User: What surface does this nanobody cover on its target, a eukaryotic elongation factor Tu-type domain-containing protein?

The target sequence is: MAVFPCKLRILPEMIFNKRAPIVVGVRVEAGIVRVGTPICVPSRECVHLGRIFSIESNHKPVEEARTGMEVCIRIDPTDGETPKLYGRHFDLNDLLVSKISRESIDVMKEYFRSDLKKEDWKLMIELKESLDIS

The starting nanobody is: QVQLVETGGGSVQAGDSLTLSCAASERTLSNYSSGWYRQVPGKEREPVAALTWSDGLTNYADSVEGRFTISRDNAKNTMYLRMSSLKPEDTAVYYCAAARYGEDGSPERYWGQGTQVTVSS

Computed backbone of the complex, before any changes:
Amino acid sequence: MAVFPCKLRILPEMIFNKRAPIVVGVRVEAGIVRVGTPICVPSRECVHLGRIFSIESNHKPVEEARTGMEVCIRIDPTDGETPKLYGRHFDLNDLLVSKISRESIDVMKEYFRSDLKKEDWKLMIELKESLDIS
Amino acid sequence: QVQLVETGGGSVQAGDSLTLSCAASERTLSNYSSGWYRQVPGKEREPVAALTWSDGLTNYADSVEGRFTISRDNAKNTMYLRMSSLKPEDTAVYYCAAARYGEDGSPERYWGQGTQVTVSS
């Protein structure tokens, strides 16, 4: 329902599992990644990879990671959908972003406005444009 | 514990080739996913190439695709980055990195100290 905005860059030495589930290290380039966040790839026609099942930082599970952190994420595929593959459906050159929607943006504005900093709202606007959301 | 040491950096002219080496000290790289980064002063380091341990899949940053080749020699416990058709914009400190997914779900990551590559026009 609520979807915090994030933009993630894959770390080349941390591609640990390519599908079902995808397990990769990322640098949080902008925003906040949280457990439960749906992830898509704007440069690949917004292909949906699944939801963040877990985030690990320095050998500890964490609920979220903010800009500048490098963390290991596990992305579980959505039930009933064909799992996506690193190297086939996306690769090192693709940024991963929160799969936001008009609905999720409205929820964030109504219930989570103070939970985001100015730069996070700026990212939300950027993602809205990248994902072609009116 | 793995120690990574890069060698092979230097100054060259545009169009030249260089091969960087990344030697690991005590463990085989065959159990590790590996990659190269580069960093220009004042900018964040960026991914250059990836080599996945399980099937040897390679991927490259778009800026180097077709010009750079990552490889490994498990017998020598060494990873390589062969750089051809070098451009001035390839000037950077190049770092190798290796990581594996631990049994407890925590990654183990190792970094080299970096080697300078300078490409003059």

Advisor: It covers the target loop carrying Pro12, Glu13, Met14, Ile15, Phe16 and Lys18, along with neighboring strands and loops. The binder uses framework residues and all three CDR loops, with numbering running sequentially along each chain. Every structure and outcome here is a computed prediction, with no laboratory measurement behind it.

User: Does the mutant with serine 106 to leucine and arginine 109 to tyrosine outperform the starting design?

Advisor: No, it is predicted to underperform badly. In the starting CDR3, Ser106 hydrogen-bonds to target Glu56, while Arg109 forms salt bridges with target Glu13 and Glu70 and rests against Met14. Leucine cannot make that hydrogen bond and tyrosine lacks the charge, which may explain why no reliable complex emerges.

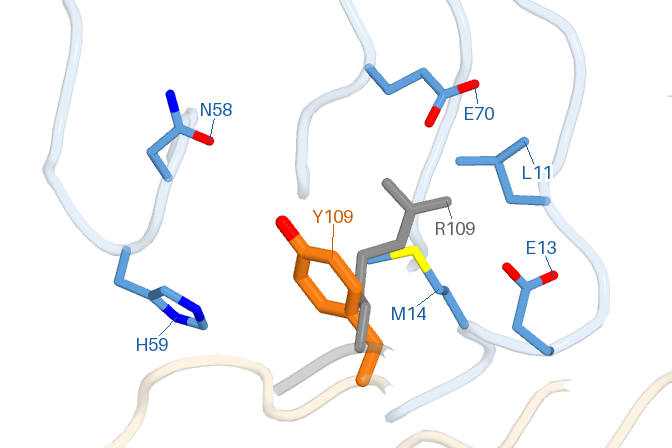
Arginine 109 to tyrosine near target Glu13, Met14 and Glu70, with the old side chain gray, the new one orange and target residues blue. In every panel, a dashed line is a polar contact in that particular model; only those that persist from model to model count as bonds in the text.

User: Is alanine 50 to valine with arginine 109 to glycine predicted to bind more strongly?

Advisor: No, it appears to bind far more weakly, and its placement is uncertain. Valine enlarges the CDR2 side chain lying against target Pro12, while glycine removes the one bridging two target glutamates. The lost charge is my likelier suspect.

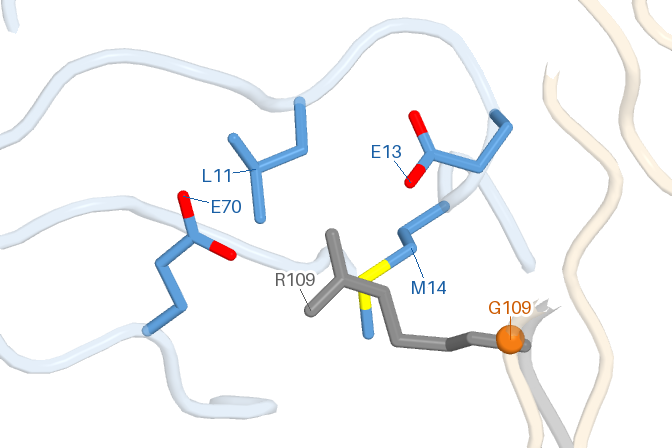
Arginine 109 to glycine, overlaid on the earlier pose near target Glu13 and Glu70.

User: How does alanine 50 to leucine, alanine 98 to tyrosine and arginine 109 to lysine compare with the running best?

Advisor: It falls far short in predicted affinity, with no dependable pose. Lysine stays positive but lacks arginine's broad, forked tip for engaging two carboxylates. The other substitutions add bulk beside target Pro12 and Glu13, so crowding is also possible.

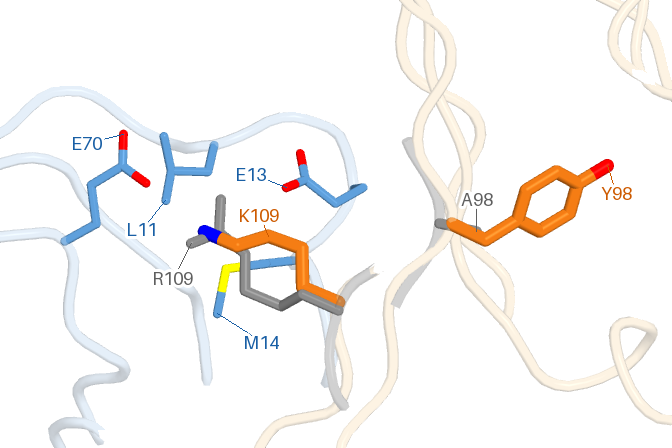
Arginine 109 to lysine and alanine 98 to tyrosine, overlaid on the earlier pose near target Glu13 and Glu70.

User: Are alanine 50 to glycine, serine 106 to isoleucine and arginine 109 to threonine likely to make it stickier?

Advisor: No, it is predicted to be much less sticky. Together they remove the methyl touching target Pro12, the hydroxyl bonding to Glu56 and the charge facing Glu13 and Glu70. No convincing arrangement replaces the old one.

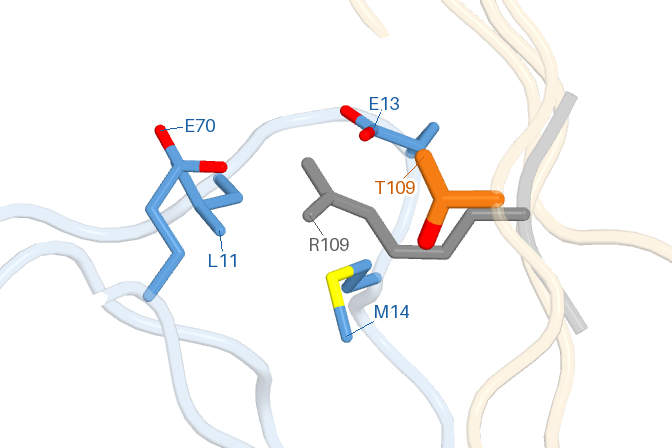
Arginine 109 to threonine, overlaid on the earlier pose near target Glu13, Met14 and Glu70.

User: Does tyrosine 101 to tryptophan with arginine 109 to methionine outperform the running best?

Advisor: No, it underperforms heavily in the prediction, which cannot place it reliably. Tryptophan enlarges the CDR3 ring lying against target Phe16 and Val23. Methionine could plausibly mimic arginine's contact with target Met14, but cannot form salt bridges.

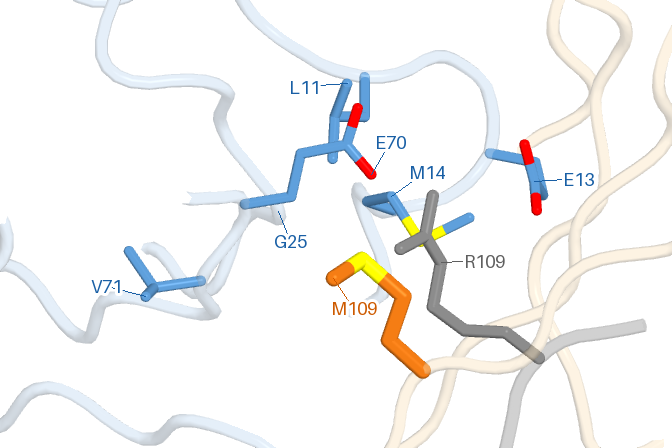
Arginine 109 to methionine near target Glu13, Met14 and Glu70.

User: Is alanine 98 to arginine with arginine 109 to serine predicted to bind more strongly?

Advisor: No, it appears far weaker and has no trustworthy pose. Binder Ala98 only grazes target Glu13, and arginine there does not rescue the mutant. Every replacement of binder Arg109 has fared badly, suggesting its salt bridges matter, though each came with other substitutions.

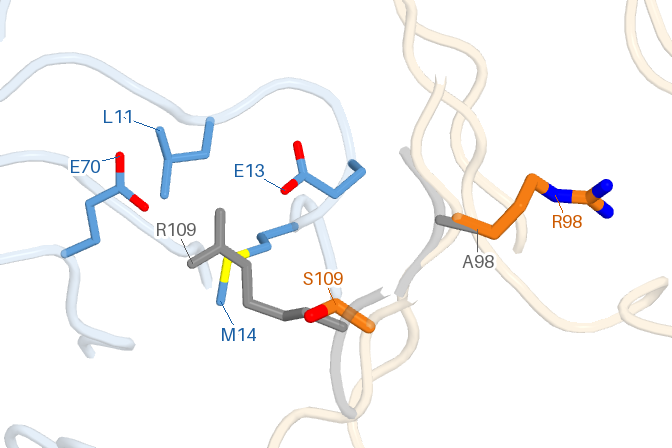
Arginine 109 to serine and alanine 98 to arginine, overlaid on the earlier pose near target Glu13 and Glu70.

User: How does serine 33 to aspartate with serine 34 to methionine compare?

Advisor: Its predicted affinity falls well below the running best, with no settled pose. In CDR1, Ser33 touches target Glu13 and hydrogen-bonds to the Ile15 backbone, while Ser34 hardly reaches the target. Aspartate may be repelled by that glutamate.

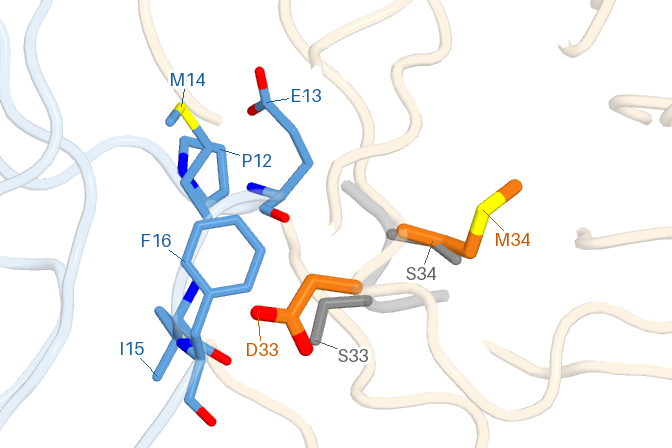
Serine 33 to aspartate and serine 34 to methionine, overlaid on the earlier pose near target Pro12, Glu13 and Ile15.

User: Are alanine 99 to glycine and serine 106 to arginine likely to make it stickier?

Advisor: Yes, it is predicted to be stickier, and becomes the running best. In CDR3, Gly99 only brushes target Glu13 and Phe16, where alanine sat against them. Arg106 keeps contact with target His59 but loses serine's hydrogen bond to Glu56. These contacts do not explain the gain, though backbone flexibility or a positive charge near that glutamate might.

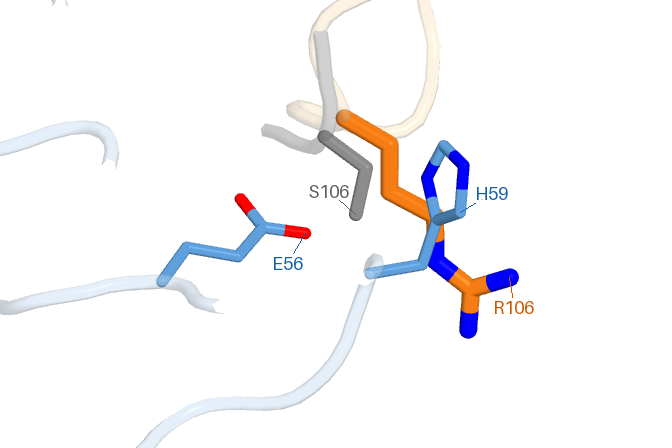
Serine 106 to arginine near target Glu56 and His59.

User: Does glycine 35 to valine, serine 54 to glutamate and glycine 99 to leucine outperform that design?

Advisor: No, it is predicted to underperform severely, without a credible pose. Binder Ser54 has no lasting target contact, but the two glycines lie beside the target loop, near Pro12, Glu13 and Phe16. Branched side chains may not fit there.

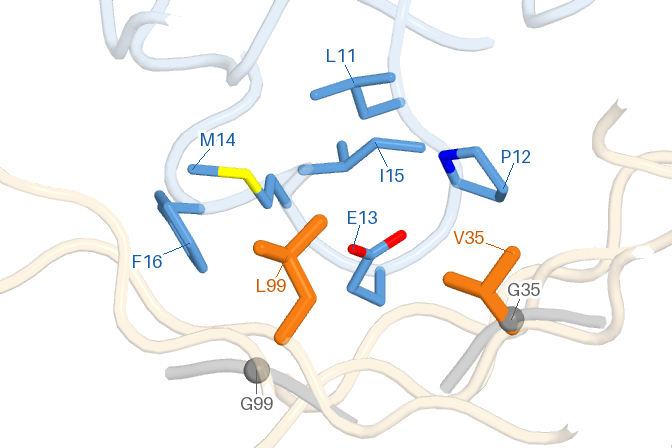
Glycine 99 to leucine and glycine 35 to valine, overlaid on the earlier pose near target Pro12, Glu13 and Phe16.

User: Is glycine 35 to aspartate with aspartate 55 to arginine predicted to bind more strongly?

Advisor: No, it appears much weaker, and its position is unresolved. Asp55 in CDR2 forms a salt bridge with target Lys18, so arginine could turn attraction into repulsion. Binder Asp35 would also bring negative charge near target Glu13.

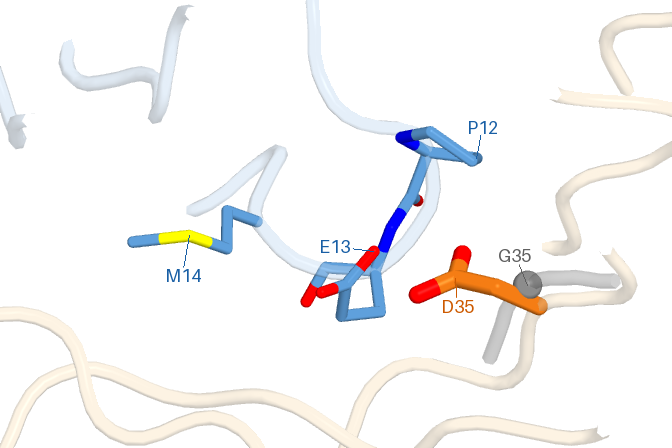
Glycine 35 to aspartate, overlaid on the earlier pose near target Pro12, Glu13 and Met14.

User: How does serine 54 to leucine with arginine 100 to phenylalanine compare?

Advisor: It falls far short in predicted affinity. Binder position 54 still makes no consistent contact, and Phe100 merely skims target Phe16, as arginine did. Binder Tyr101 loses its contact with target Val23, but that hardly explains so large a drop.

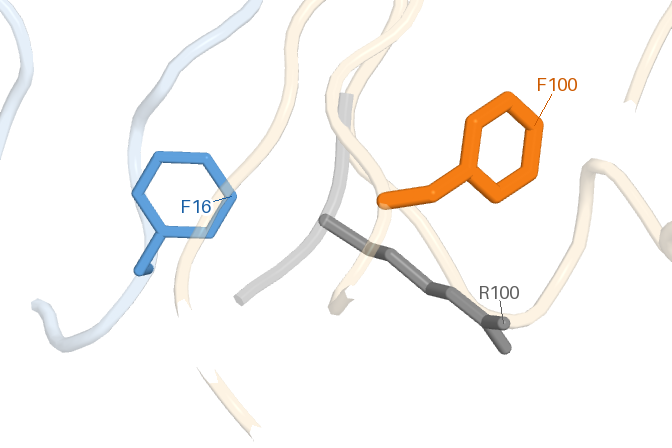
Arginine 100 to phenylalanine near target Phe16.

User: Are leucine 57 to tryptophan and alanine 97 to asparagine likely to make it stickier?

Advisor: No, the prediction is much less sticky, with no reliable placement. Leu57 in CDR2 rests against target Lys18 and Tyr86, and Ala97 in CDR3 against Glu13. Both replacements are larger and could crowd existing contacts.

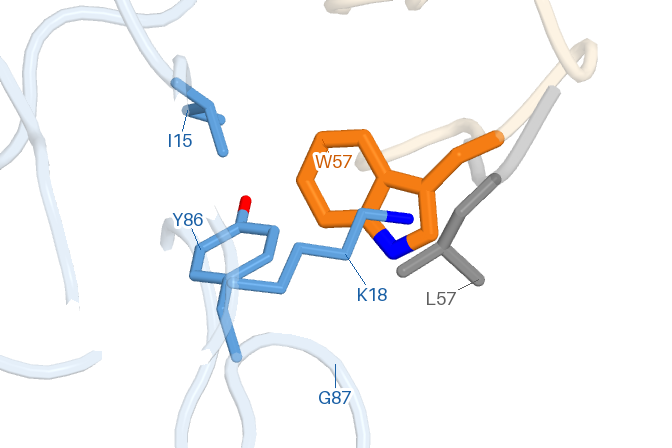
Leucine 57 to tryptophan, overlaid on the earlier pose near target Lys18 and Tyr86.

User: Does glycine 35 to threonine, alanine 50 to valine and asparagine 59 to histidine outperform the running best?

Advisor: No, it is predicted to underperform. Binder Thr35 gains hydrogen bonds to target Glu13, and Val50 keeps the Pro12 contact. However, binder His59 touches target Leu92 and gives up asparagine's hydrogen bond to Tyr86. Binder Ser33 also loses its bond to target Ile15, and binder Asp55 its salt bridge to Lys18. The new bonds apparently do not repay these losses.

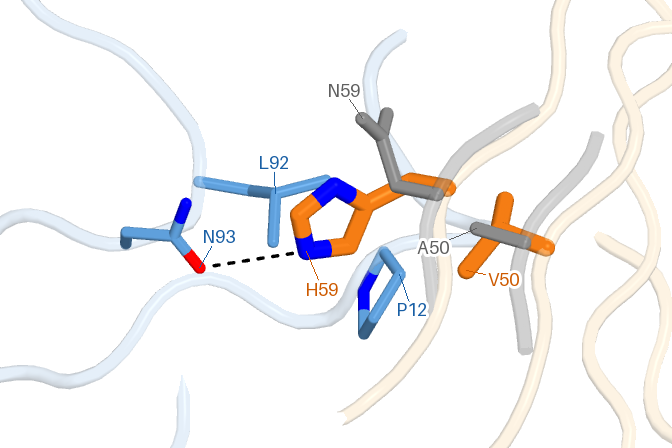
Asparagine 59 to histidine and alanine 50 to valine near target Pro12, Leu92 and Asn93, with the old binder overlaid on the new pose.

User: Is aspartate 55 to glycine, arginine 100 to threonine and glycine 105 to leucine predicted to bind more strongly?

Advisor: No, it appears far weaker and lacks a convincing pose. Binder Arg100 and Gly105 only graze target Phe16 and Glu56, respectively. Losing the salt bridge to target Lys18 is the clearest chemical cost, although CDR3 may also change shape.

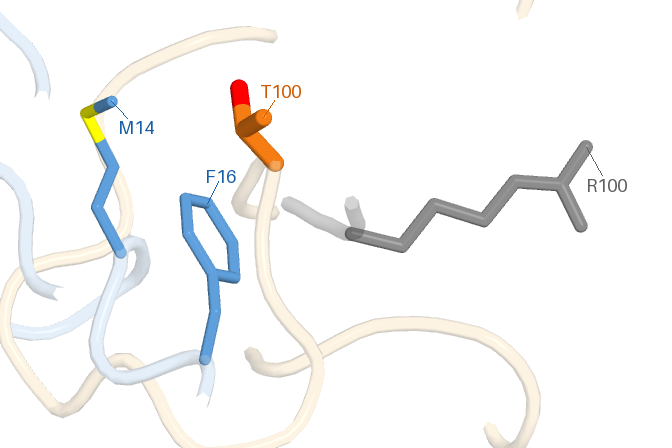
Arginine 100 to threonine, overlaid on the earlier pose near target Met14 and Phe16.

User: How does aspartate 55 to asparagine with arginine 106 to tryptophan compare?

Advisor: It falls far below the running best in predicted affinity, with its placement uncertain. Asparagine keeps aspartate's shape but not its charge for target Lys18, while tryptophan puts a rigid ring beside target His59. Either could be responsible.

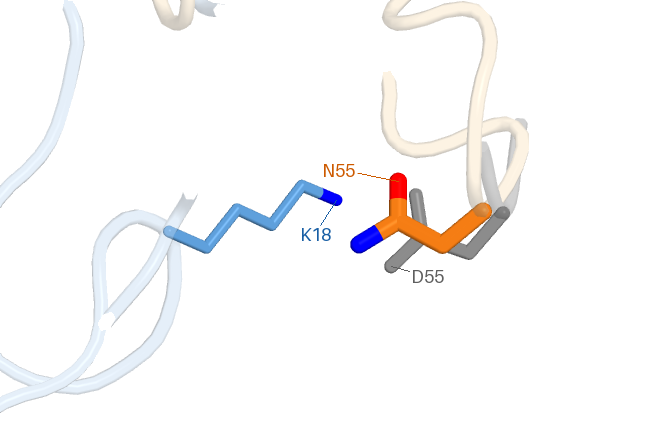
Aspartate 55 to asparagine, overlaid on the earlier pose near target Lys18.

User: Are serine 34 to aspartate and serine 54 to valine likely to make it stickier?

Advisor: No, it is expected to be much less sticky, and no dependable complex forms. Neither binder serine makes substantial target contact, so the contacts offer little explanation. Aspartate might disturb the nanobody's fold or repel target Glu13.

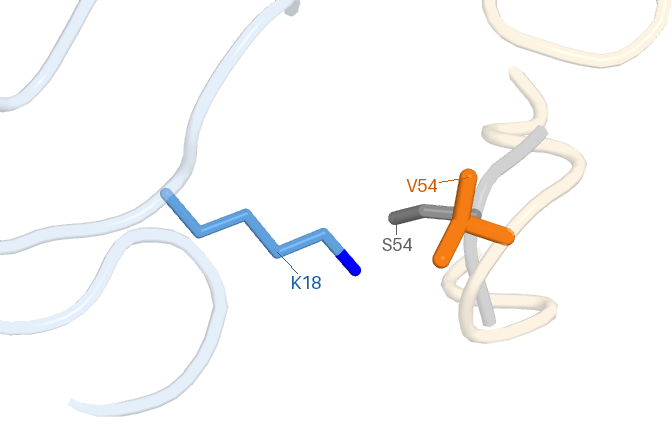
Serine 54 to valine, overlaid on the earlier pose near target Lys18.

User: Does serine 34 to methionine with tyrosine 101 to leucine outperform the running best?

Advisor: Yes, it is predicted to outperform it, and both substitutions carry forward. Binder Leu101 keeps the hydrophobic contact with target Phe16 while giving up Val23, and Met34 still scarcely touches the target. Binder Ser33, Ala50 and Asn59 gain contacts with target Met14, Leu92 and Asp91, respectively, suggesting a closer overall fit. Since methionine is tolerated here, aspartate at binder position 33 looks the likelier problem in the earlier pairing.

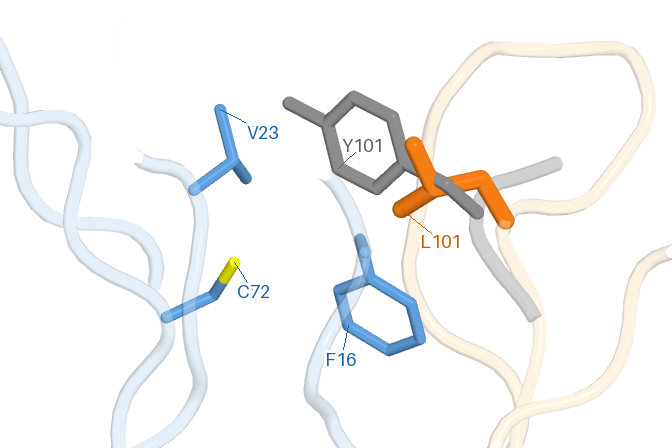
Tyrosine 101 to leucine near target Phe16, Val23 and Cys72.

User: Is alanine 50 to valine, arginine 106 to serine and proline 107 to serine predicted to bind more strongly?

Advisor: Yes, it appears to bind more strongly, and becomes the running best. Binder Arg106, which by now has a salt bridge with target Glu56, gives way to a serine that hydrogen-bonds to His59. Binder Ser107 loses proline's contacts with target Met14 and Cys72 but keeps Phe16. It bonds to target Glu56 through both side chain and backbone, which proline cannot do.

Binder Val50 stays against target Pro12 but loses Leu92. Binder Thr52 gains a hydrogen bond to target Lys18, and Asn59 one to the Leu92 backbone, while packing against target Tyr86 diminishes. The new hydrogen bonds plausibly help, but no single substitution can take the credit.

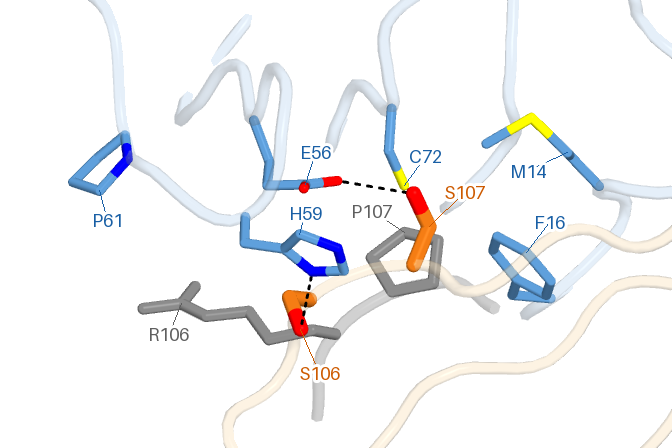
Proline 107 to serine and arginine 106 to serine near target Phe16, Glu56 and His59.

User: Which design is best overall?

Advisor: That last mutant, which has a confidently modelled interface and is predicted to bind far better than the start. It carries serine 34 to methionine, alanine 50 to valine, alanine 99 to glycine, tyrosine 101 to leucine and proline 107 to serine, with position 106 back at serine.

Its sequence is: QVQLVETGGGSVQAGDSLTLSCAASERTLSNYSMGWYRQVPGKEREPVAVLTWSDGLTNYADSVEGRFTISRDNAKNTMYLRMSSLKPEDTAVYYCAAGRLGEDGSSERYWGQGTQVTVSS

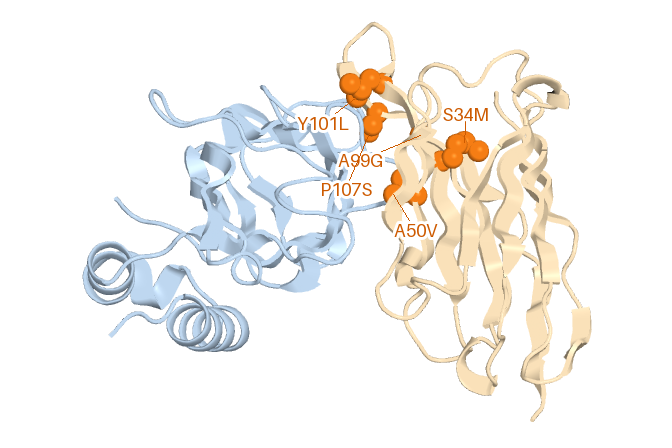
The whole final complex, with the target pale blue, the binder pale orange and side chains that differ from the start as orange spheres.

User: What does this target want from a binder?

Advisor: The predictions favor complementary charges: binder Arg109 for target Glu13 and Glu70, and binder Asp55 for target Lys18. Framework Glu44 and Arg45 add salt bridges to target Arg27 and Glu70.

Around the target's Pro12 and Glu13, they favor compact residues at binder positions 33, 35, 97 and 99, with Tyr37 hydrogen-bonding to the glutamate. Modest hydrophobic side chains suit the nonpolar spots, with binder Pro47 and Val50 on target Pro12, and Leu101 on Phe16. At the edges they favor hydrogen bonding, from binder Ser106 and Ser107 to target His59 and Glu56, binder Asn59 to target Tyr86, and binder Tyr60 and Asp62 to target Asn93.

Because substitutions always came in groups, the cautions are inferences. The predictions argue against replacing binder Arg109 or Asp55, putting aspartate at positions 33 to 35, or adding bulky side chains where the binder already fits closely.